The target is a bacterial polymerase nucleotidyl transferase domain-containing protein.

Target sequence: MTANDYKIARELKEMLASQTNLLDFRVFGSRARGDADTESDMDVFVEVESLTPEVKEKIHETTWAVGFKNFMVISPLIVSRFELEQTALRSSSIIRSITREGVTV

Starting nanobody, numbered sequentially along the chain: QVQLQESGGGLVQAGGSLRLSCAASGRIDGRIAVGWFRQAPGKEREFVATVIFFYGSLVYADFVKGRFTLSRDNAKNMVYLQMNSLKPEDTAVYYCGAQTLEIPDGELVPEFYWGQGTQVTVSS

Predicted structure:
């Protein structure tokens, strides 16, 4: 991850932590692996305690604002603690990849 | 596609005011963010303020410190930047920028659009 990617991800994490019950936040995908170019999306994993339509909208709104101000597309994968712990999502390839390659900020 | 046209720049004394306008045209369906950015000579373009039309959210850069106010006219697809208490440090080319938002399922890539810029010069 570049210093600029880290700065942007940290800004987003701090805003989401103030607005939601954020449990985990990681950058994953090409920017986390270090094989992104300048036009690549930033993929972020966002785990919250409870996911309602209102919380989901707030995460999307905040993510869009941070991305736009930084000339970046940020794509959130939003999950609740319940989904991650109580469904097959825990075993999915995307969650395994985030566990292996995800970068905390 | 979206086209952006800025106006309202000029020369002003320190402490003065200017109002910048951005006209957005083309396919505007409410899933668009429109904002102001600026670039001083020899510096990178930096964020000033934005409105996300879908949410109605207003976001300001910290250096604004309440001196600038963003507003919009939805009927005319206009976004305004009222700049008060201008300082020589605010001298820059001001750009209107926009980003369209894809459908929530994330299948389309967002597009960035820029106007030509308008010069703001603040003399001491």
């Amino acid at each position: 991850m570049t210093a600029n990617d880290y700065k942007i991800a940290r800004e987003l994490k701090e805003m989401l932590a103030s607005q939601t019950n954020l449990l985990d936040f990681r950058v994953f995908g090409s920017r986390a692996r270090g094989d992104a170019d300048t036009e690549s999306d930033m993929d972020v994993f966002v785990e919250v305690e409870s996911l309602t339509p209102e919380v989901k909208e707030k995460i999307h709104e905040t993510t869009w604002a941070v991305g736009f101000k930084n000339f970046m597309v940020i794509s959130p994968l939003i999950v609740s603690r319940f989904e991650l712990e109580q469904t097959a999502l825990r075993s999915s390839s995307i969650i395994r990849s985030i566990t292996r390659e995800g970068v905390t900020v | 596609q979206v086209q952006l046209q800025e106006s309202g720049g000029g020369l002003v004394q320190a402490g003065g005011s200017l109002r910048l306008s951005c006209a957005a045209s083309g396919r505007i369906d409410g899933r668009i963010a429109v904002g102001w950015f600026r670039q001083a000579p020899g510096k990178e373009r930096e964020f000033v303020a934005t409105v996300i039309f879908f949410y109605g959210s207003l976001v300001y850069a910290d250096f604004v410190k309440g001196r600038f106010t963003l507003s919009r006219d939805n009927a005319k697809n206009m976004v305004y930047l009222q700049m008060n208490s201008l300082k020589p440090e605010d001298t820059a080319v001001y750009y209107c920028g926009a980003q369209t938002l894809e459908i929530p399922d994330g299948e389309l890539v967002p597009e960035f659009y820029w106007g030509q810029g308008t010069q703001v010069t603040v003399s001491s």

All the structures and binding effects here were computed, and none has been tested by experiment.

## Trial 1: positions 50, 98 and 101

The predicted verdict on T50K, A98V and L101V together was greatly reduced binding. In the starting design, our current lead, Thr50 rested against the target's Phe68, Ala98 grazed that same ring, and Leu101 lay on the target's Trp64. The variant could not be placed reliably. A charged lysine may have suited that aromatic patch poorly, but we could not single it out.

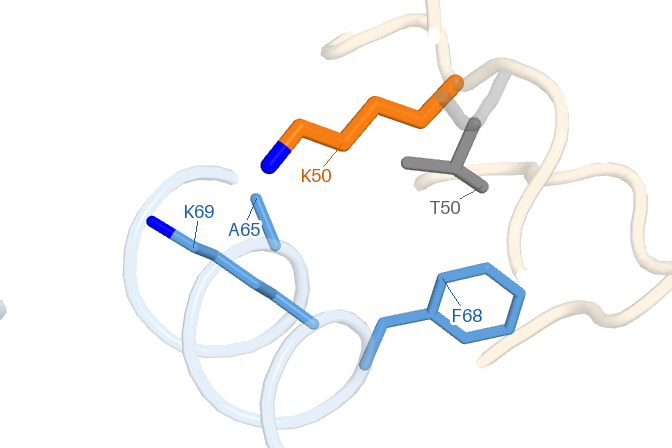
T50K near the target's Ala65, Phe68 and Lys69, with the old side chain gray, the new one orange and target residues blue. These views use one predicted model apiece and draw its polar contacts as dashes; the description keeps to bonds found in a majority of the models.

## Trial 2: position 57

Should the binder carry S57G, its affinity was expected to fall. Ser57, in CDR2, had leaned on the target's Glu61 and hydrogen-bonded to it. Glycine has no hydroxyl to offer a carboxylate and also loosens the backbone, either of which might explain why no dependable pose emerged.

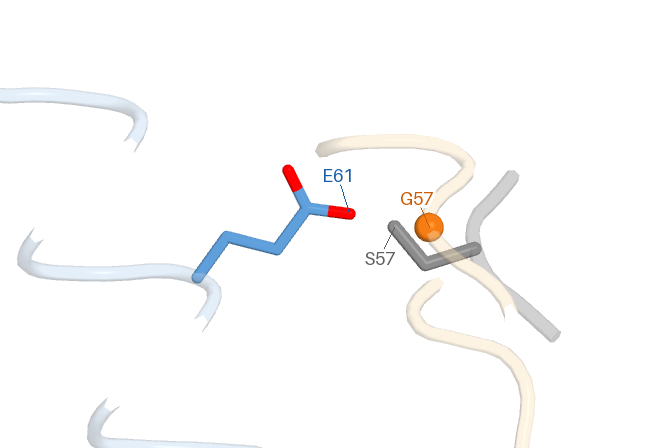
S57G beside the target's Glu61.

## Trial 3: positions 33, 101 and 112

Given A33V, L101R and F112A, the binder was predicted to bind worse. Its Ala33 had nestled against the target's Trp64 and Phe68, Leu101 against Trp64, and Phe112 against Phe68, Phe71 and Met72. Shrinking Phe112 plausibly gave up useful hydrophobic surface, though the variant's placement was too uncertain to tell.

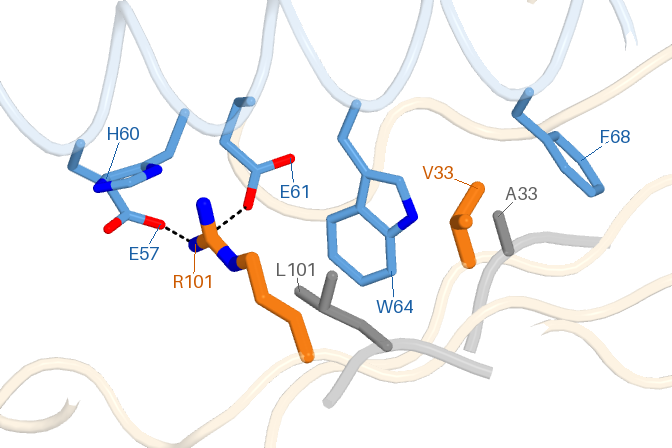
L101R and A33V with the target's Glu57, His60, Glu61, Trp64 and Phe68.

## Trial 4: positions 32, 55 and 57

If the binder took on I32G, Y55H and S57K, its modeled engagement was severely impaired. Ile32 had only brushed the target's Trp64, but Tyr55 had covered the target's Glu57 and Glu61, and Ser57 had bonded to Glu61. Offering lysine to this acidic stretch did not rescue the combination, which had no credible pose.

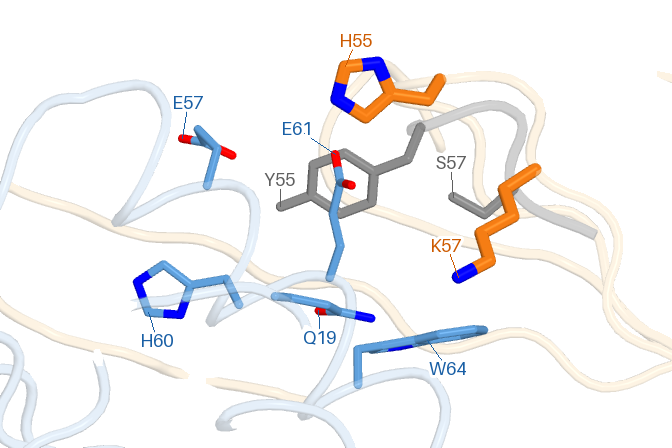
Y55H and S57K with the target's Gln19, Glu57, His60, Glu61 and Trp64.

## Trial 5: position 55

The computed verdict on Y55I was reduced binding. Tyrosine in CDR2 had presented a flat ring to the target's Glu57 and Glu61. Isoleucine is shorter and branched, and presumably could not cover the same stretch of helix, although the model left its position unresolved.

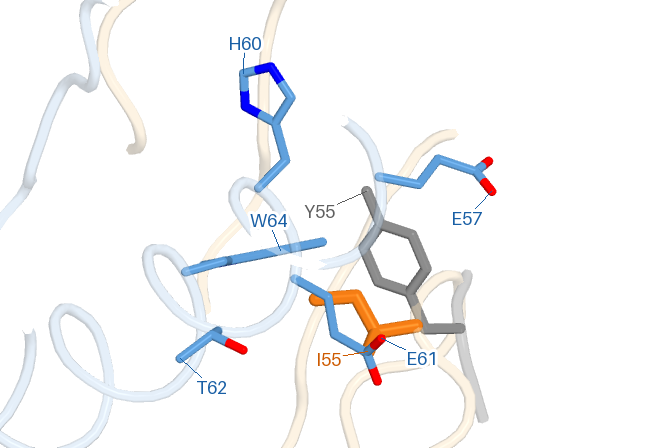
Y55I laid onto the earlier design's pose, near the target's Glu57, His60, Glu61 and Trp64.

## Trial 6: position 101

Should the binder carry L101R alone, its affinity was predicted to rise. Like the leucine before it, this CDR3 arginine lay against the target's Trp64. Arginine can pair its long stem or charged tip with an indole ring, which may have helped. This became the current lead, suggesting that the trouble in trial 3 involved the other mutations.

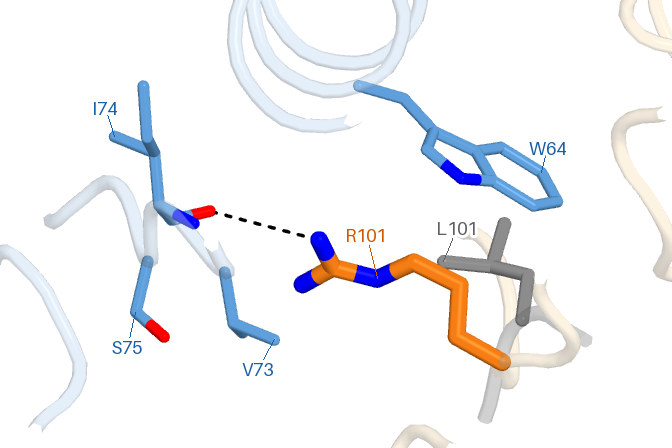
L101R with the target's Trp64, Val73, Ile74 and Ser75.

## Trial 7: position 108

Given L108P, the binder was expected to bind better. Leu108, in CDR3, had made no lasting contact, whereas proline reached the target's Trp64. Proline sits well against aromatic rings and may also have stiffened the loop. Although the binder's Ser57 stopped pressing against the target's Glu61, the mutation joined L101R in the current lead.

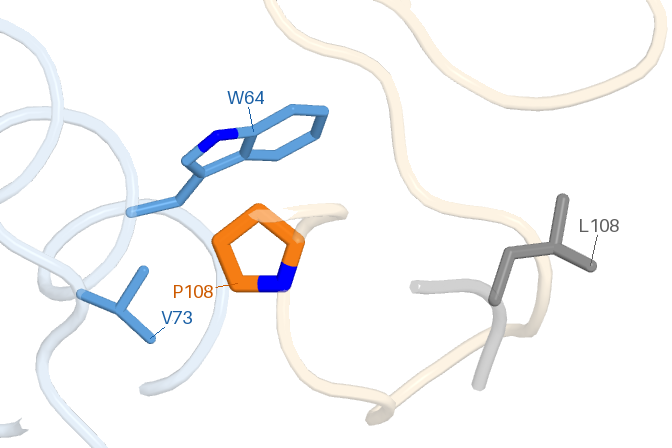
L108P near the target's Trp64 and Val73, with the old binder laid onto the new pose.

## Trial 8: position 55

If the binder took on Y55T, its predicted engagement was badly impaired. Threonine kept tyrosine's contact with the target's Glu61 and even added a hydrogen bond, while the binder's Ile52 lost the target's Ala65. Apparently a new hydrogen bond was no substitute for the large ring.

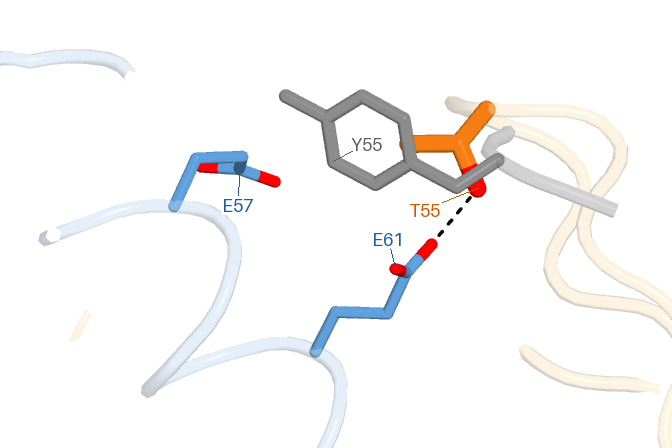
Y55T with the target's Glu57 and Glu61.

## Trial 9: position 103

The modeled verdict on I103Y was reduced binding. Neither isoleucine nor tyrosine at this CDR3 position touched the target consistently, so the contacts offered no explanation.

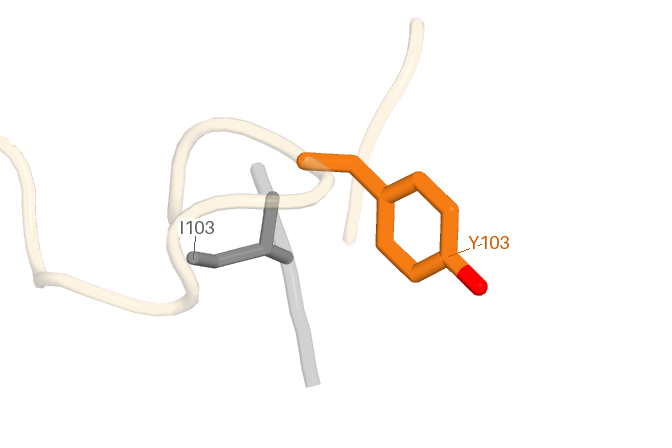
I103Y, with no target residue close enough to be drawn.

## Trial 10: positions 54, 99 and 111

Should the binder carry F54L, Q99L and E111H, its affinity was predicted to rise sharply. In CDR3, Gln99 had hydrogen-bonded to the target's Trp64 and touched Phe68. Leucine traded that bond for a nonpolar fit among Trp64, Gly67, Phe68 and Met72. His111 reached the target's Val73, where Glu111 had held nothing, and Leu54 gave up phenylalanine's faint contact with the target's Glu57.

The binder also resettled. Its Tyr55 spread onto the target's His60 and Trp64, and its Phe47 met Phe68, while its Arg31 lost a salt bridge to Glu57 and its Arg45 left Phe71. Better hydrophobic packing was a plausible cause of the gain, but no one mutation could claim it. All three entered the current lead.

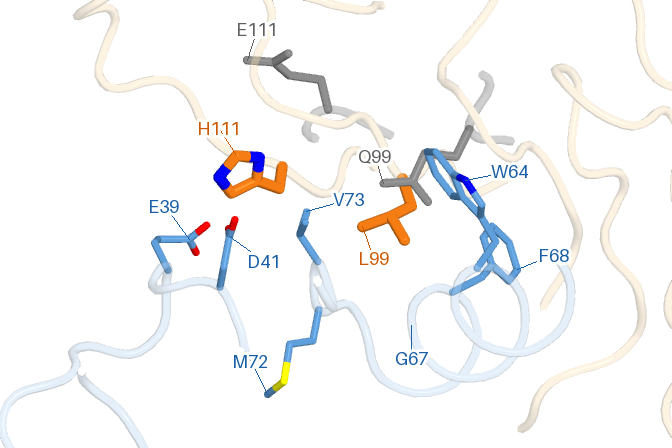
Q99L and E111H with the target's Trp64, Gly67, Phe68, Met72 and Val73.

## Trial 11: positions 32, 57 and 102

Given I32V, S57I and E102I, the binder was expected to bind far worse. Its Ile32 had only skimmed the target's Trp64, and its Glu102 had no regular partner. Ser57, however, had hydrogen-bonded to the target's Glu61, which an isoleucine side chain cannot do. That echoed trial 2, but without a trustworthy pose it remained a guess.

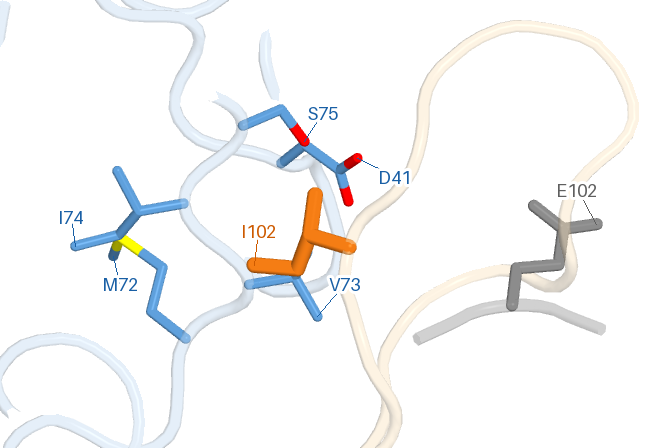
E102I laid onto the earlier design's pose, near the target's Asp41, Met72, Val73, Ile74 and Ser75.

## Trial 12: positions 31, 53 and 55

If the binder took on R31I, F53S and Y55T, its computed engagement was greatly impaired. Arg31 had grazed the target's Trp64, Phe53 had stood clear, and Tyr55 had spanned the target's Glu57, His60, Glu61 and Trp64. None of the replacements held a contact. The binder moved, and its Phe47 and Thr50 left the target's Phe68. Losing the tyrosine was the likeliest cause, given trial 8.

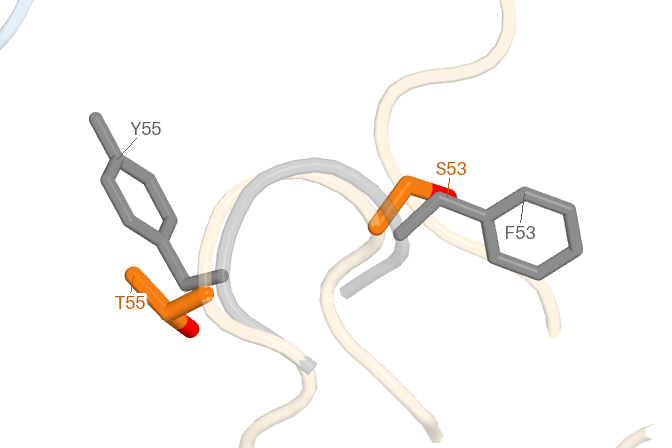
Y55T and F53S, with the old binder laid onto the new pose and no target residue close enough to be drawn.

## Trial 13: positions 33, 55 and 112

The predicted verdict on A33V, Y55T and F112A was much weaker binding. In a displaced pose, Val33 kept the target's Phe68 but exchanged Trp64 for Ala65. Thr55 left tyrosine's site for the target's Gln19, and Ala112 kept Phe68 but lost Phe71. Removing aromatic rings from both CDR2 and CDR3 probably loosened the fit.

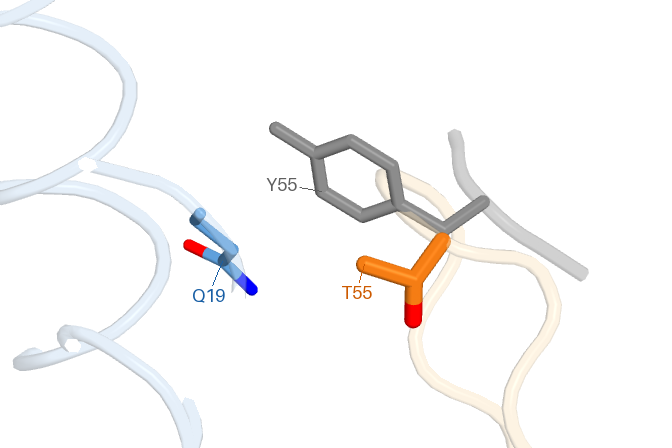
Y55T near the target's Gln19, with the old binder laid onto the new pose.

## Trial 14: position 33

Should the binder carry A33V alone, its affinity was expected to fall steeply. This CDR1 valine touched the target's Trp64 and Phe68 just as alanine had, but the binder shifted around it. Its Phe47 lost Phe68, Ile52 lost Trp64, and Tyr55 lost His60. A new salt bridge from the binder's Arg101 to the target's Glu57 did not compensate. The space seemed too tight for valine's extra methyl groups.

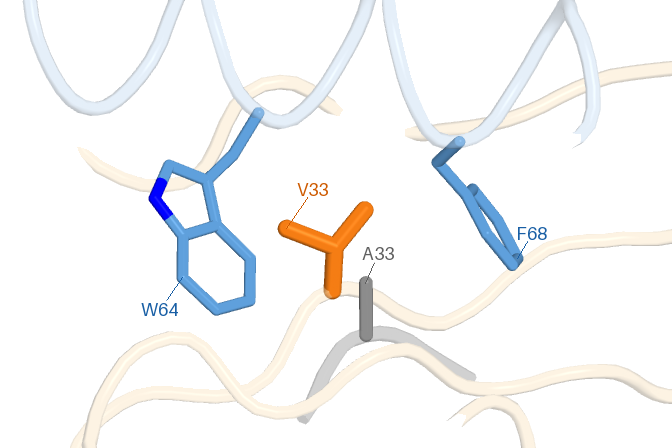
A33V against the target's Trp64 and Phe68.

## Trial 15: position 55

Given Y55T, now in a lead carrying the trial 10 mutations, the binder was predicted to bind far worse. Threonine again hydrogen-bonded to the target's Glu61, but surrendered Glu57, His60 and Trp64. Farther away, the binder's Arg101 and His111 lost the target's Val73, while its Pro110 picked it up. Broad coverage appeared to matter more than the extra bond.

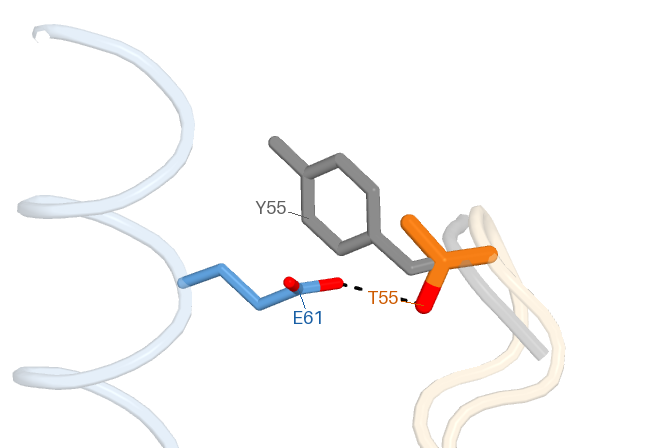
Y55T beside the target's Glu61, with the old binder laid onto the new pose.

## Trial 16: positions 55, 57 and 111

If the binder took on Y55N, S57R and H111K, its modeled engagement was severely impaired. Asn55 kept none of tyrosine's contacts, and Lys111 lost the target's Val73. Arg57 might have paired with the target's Glu61, as serine had, but merely brushed the target's Met15 in a rearranged complex. Adding positive charge apparently could not make up for the lost fit.

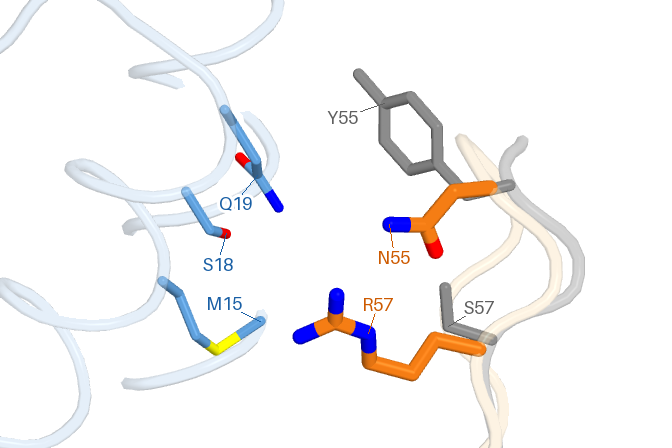
Y55N and S57R near the target's Met15, Ser18 and Gln19, with the old binder laid onto the new pose.

## Trial 17: position 55

The computed verdict on Y55Q was greatly reduced binding. Of tyrosine's partners on the target, glutamine retained only Glu61. The binder slid, breaking its Ser57 hydrogen bond to Glu61 and its Phe47 contact with Phe68. Length and polarity without a ring did not seem to be enough.

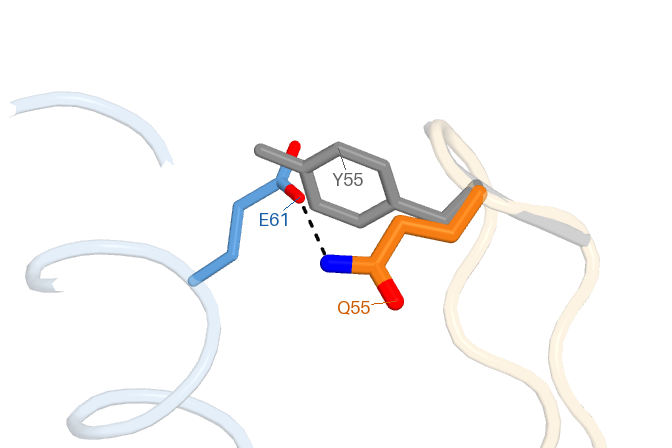
Y55Q beside the target's Glu61, with the old binder laid onto the new pose.

## Trial 18: positions 55, 99 and 112

Should the binder carry Y55S, L99A and F112A, its affinity was predicted to drop sharply. Tyr55 had covered the target's helix from Glu57 to Trp64, Leu99 had filled the space between Trp64 and Met72, and Phe112 had met Phe68 and Phe71. No convincing pose remained, probably because so much packing surface went at once.

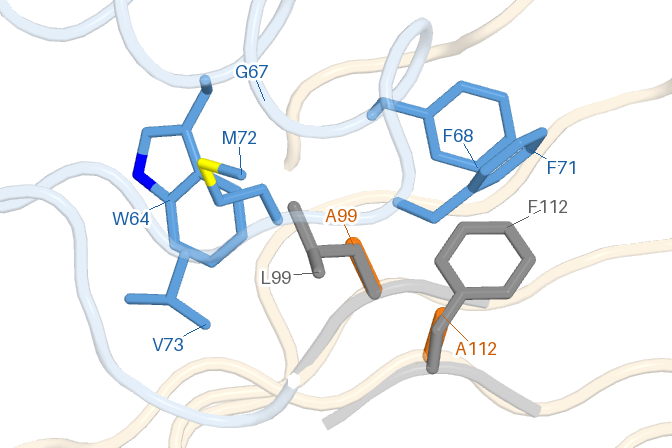
L99A and F112A laid onto the earlier design's pose, with the target's Trp64, Gly67, Phe68, Phe71, Met72 and Val73.

## Trial 19: positions 34, 99 and 101

Given V34N, L99F and R101L, the binder was expected to bind far worse. Its Val34 had only grazed the target's Phe68, and phenylalanine may have overfilled Leu99's niche. In the current lead, Arg101 lay along the target's Trp64 and Val73 and hydrogen-bonded to Ser75 and the backbone of Ile74, bonds beyond a leucine side chain. The variant had no reliable placement, and we could not divide the blame.

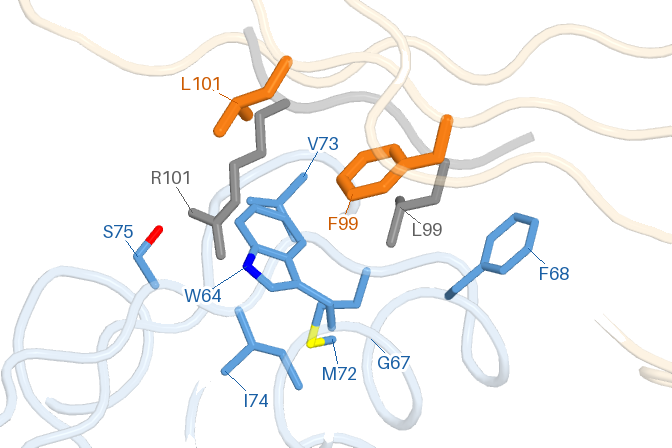
L99F and R101L with the target's Trp64, Gly67, Phe68, Met72, Val73, Ile74 and Ser75.

## What the predictions favored

The best design came from trial 10 and carried F54L, Q99L, L101R, L108P and E111H. It had a confidently modeled interface and was predicted to bind far better than the starting nanobody.

Final sequence: QVQLQESGGGLVQAGGSLRLSCAASGRIDGRIAVGWFRQAPGKEREFVATVIFLYGSLVYADFVKGRFTLSRDNAKNMVYLQMNSLKPEDTAVYYCGALTREIPDGEPVPHFYWGQGTQVTVSS

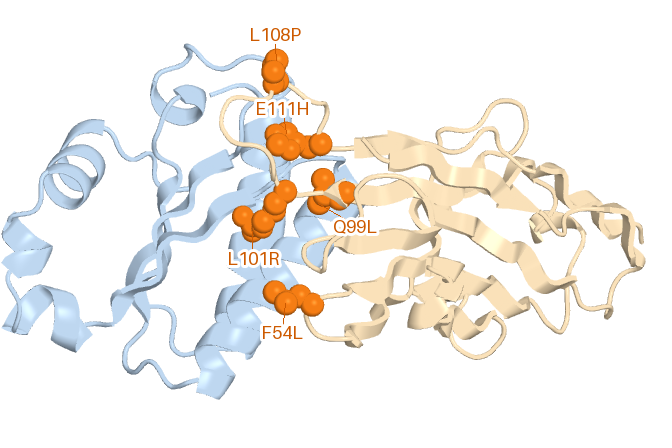
The whole final complex, with the target pale blue, the binder pale orange and side chains that differ from the start as orange spheres.

So what did this target want? The predictions favored close nonpolar packing around its Trp64, Phe68 and Phe71. On the binder, that meant a small alanine at 33 and, as part of a group of mutations, leucine at 99. Thr50, Ile52 and the aromatic Phe37, Phe47, Phe112 and Trp114 completed that surface, though none was tested alone.

At the edges, the models favored the binder's broad Tyr55 ring over the target's Glu57 to Trp64, and its small Ser57 hydroxyl at Glu61. They also favored Arg101, reaching from the target's Trp64 to Ile74 and Ser75, with His111 beside the target's Val73. Proline at binder position 108 helped, although its contact with Trp64 did not persist in the final model.

The predictions argued against added bulk at binder position 33, tyrosine at 103, and any of the tested replacements for Tyr55 or Ser57. Above all, they argued against trading a broad, close fit for an isolated hydrogen bond or salt bridge.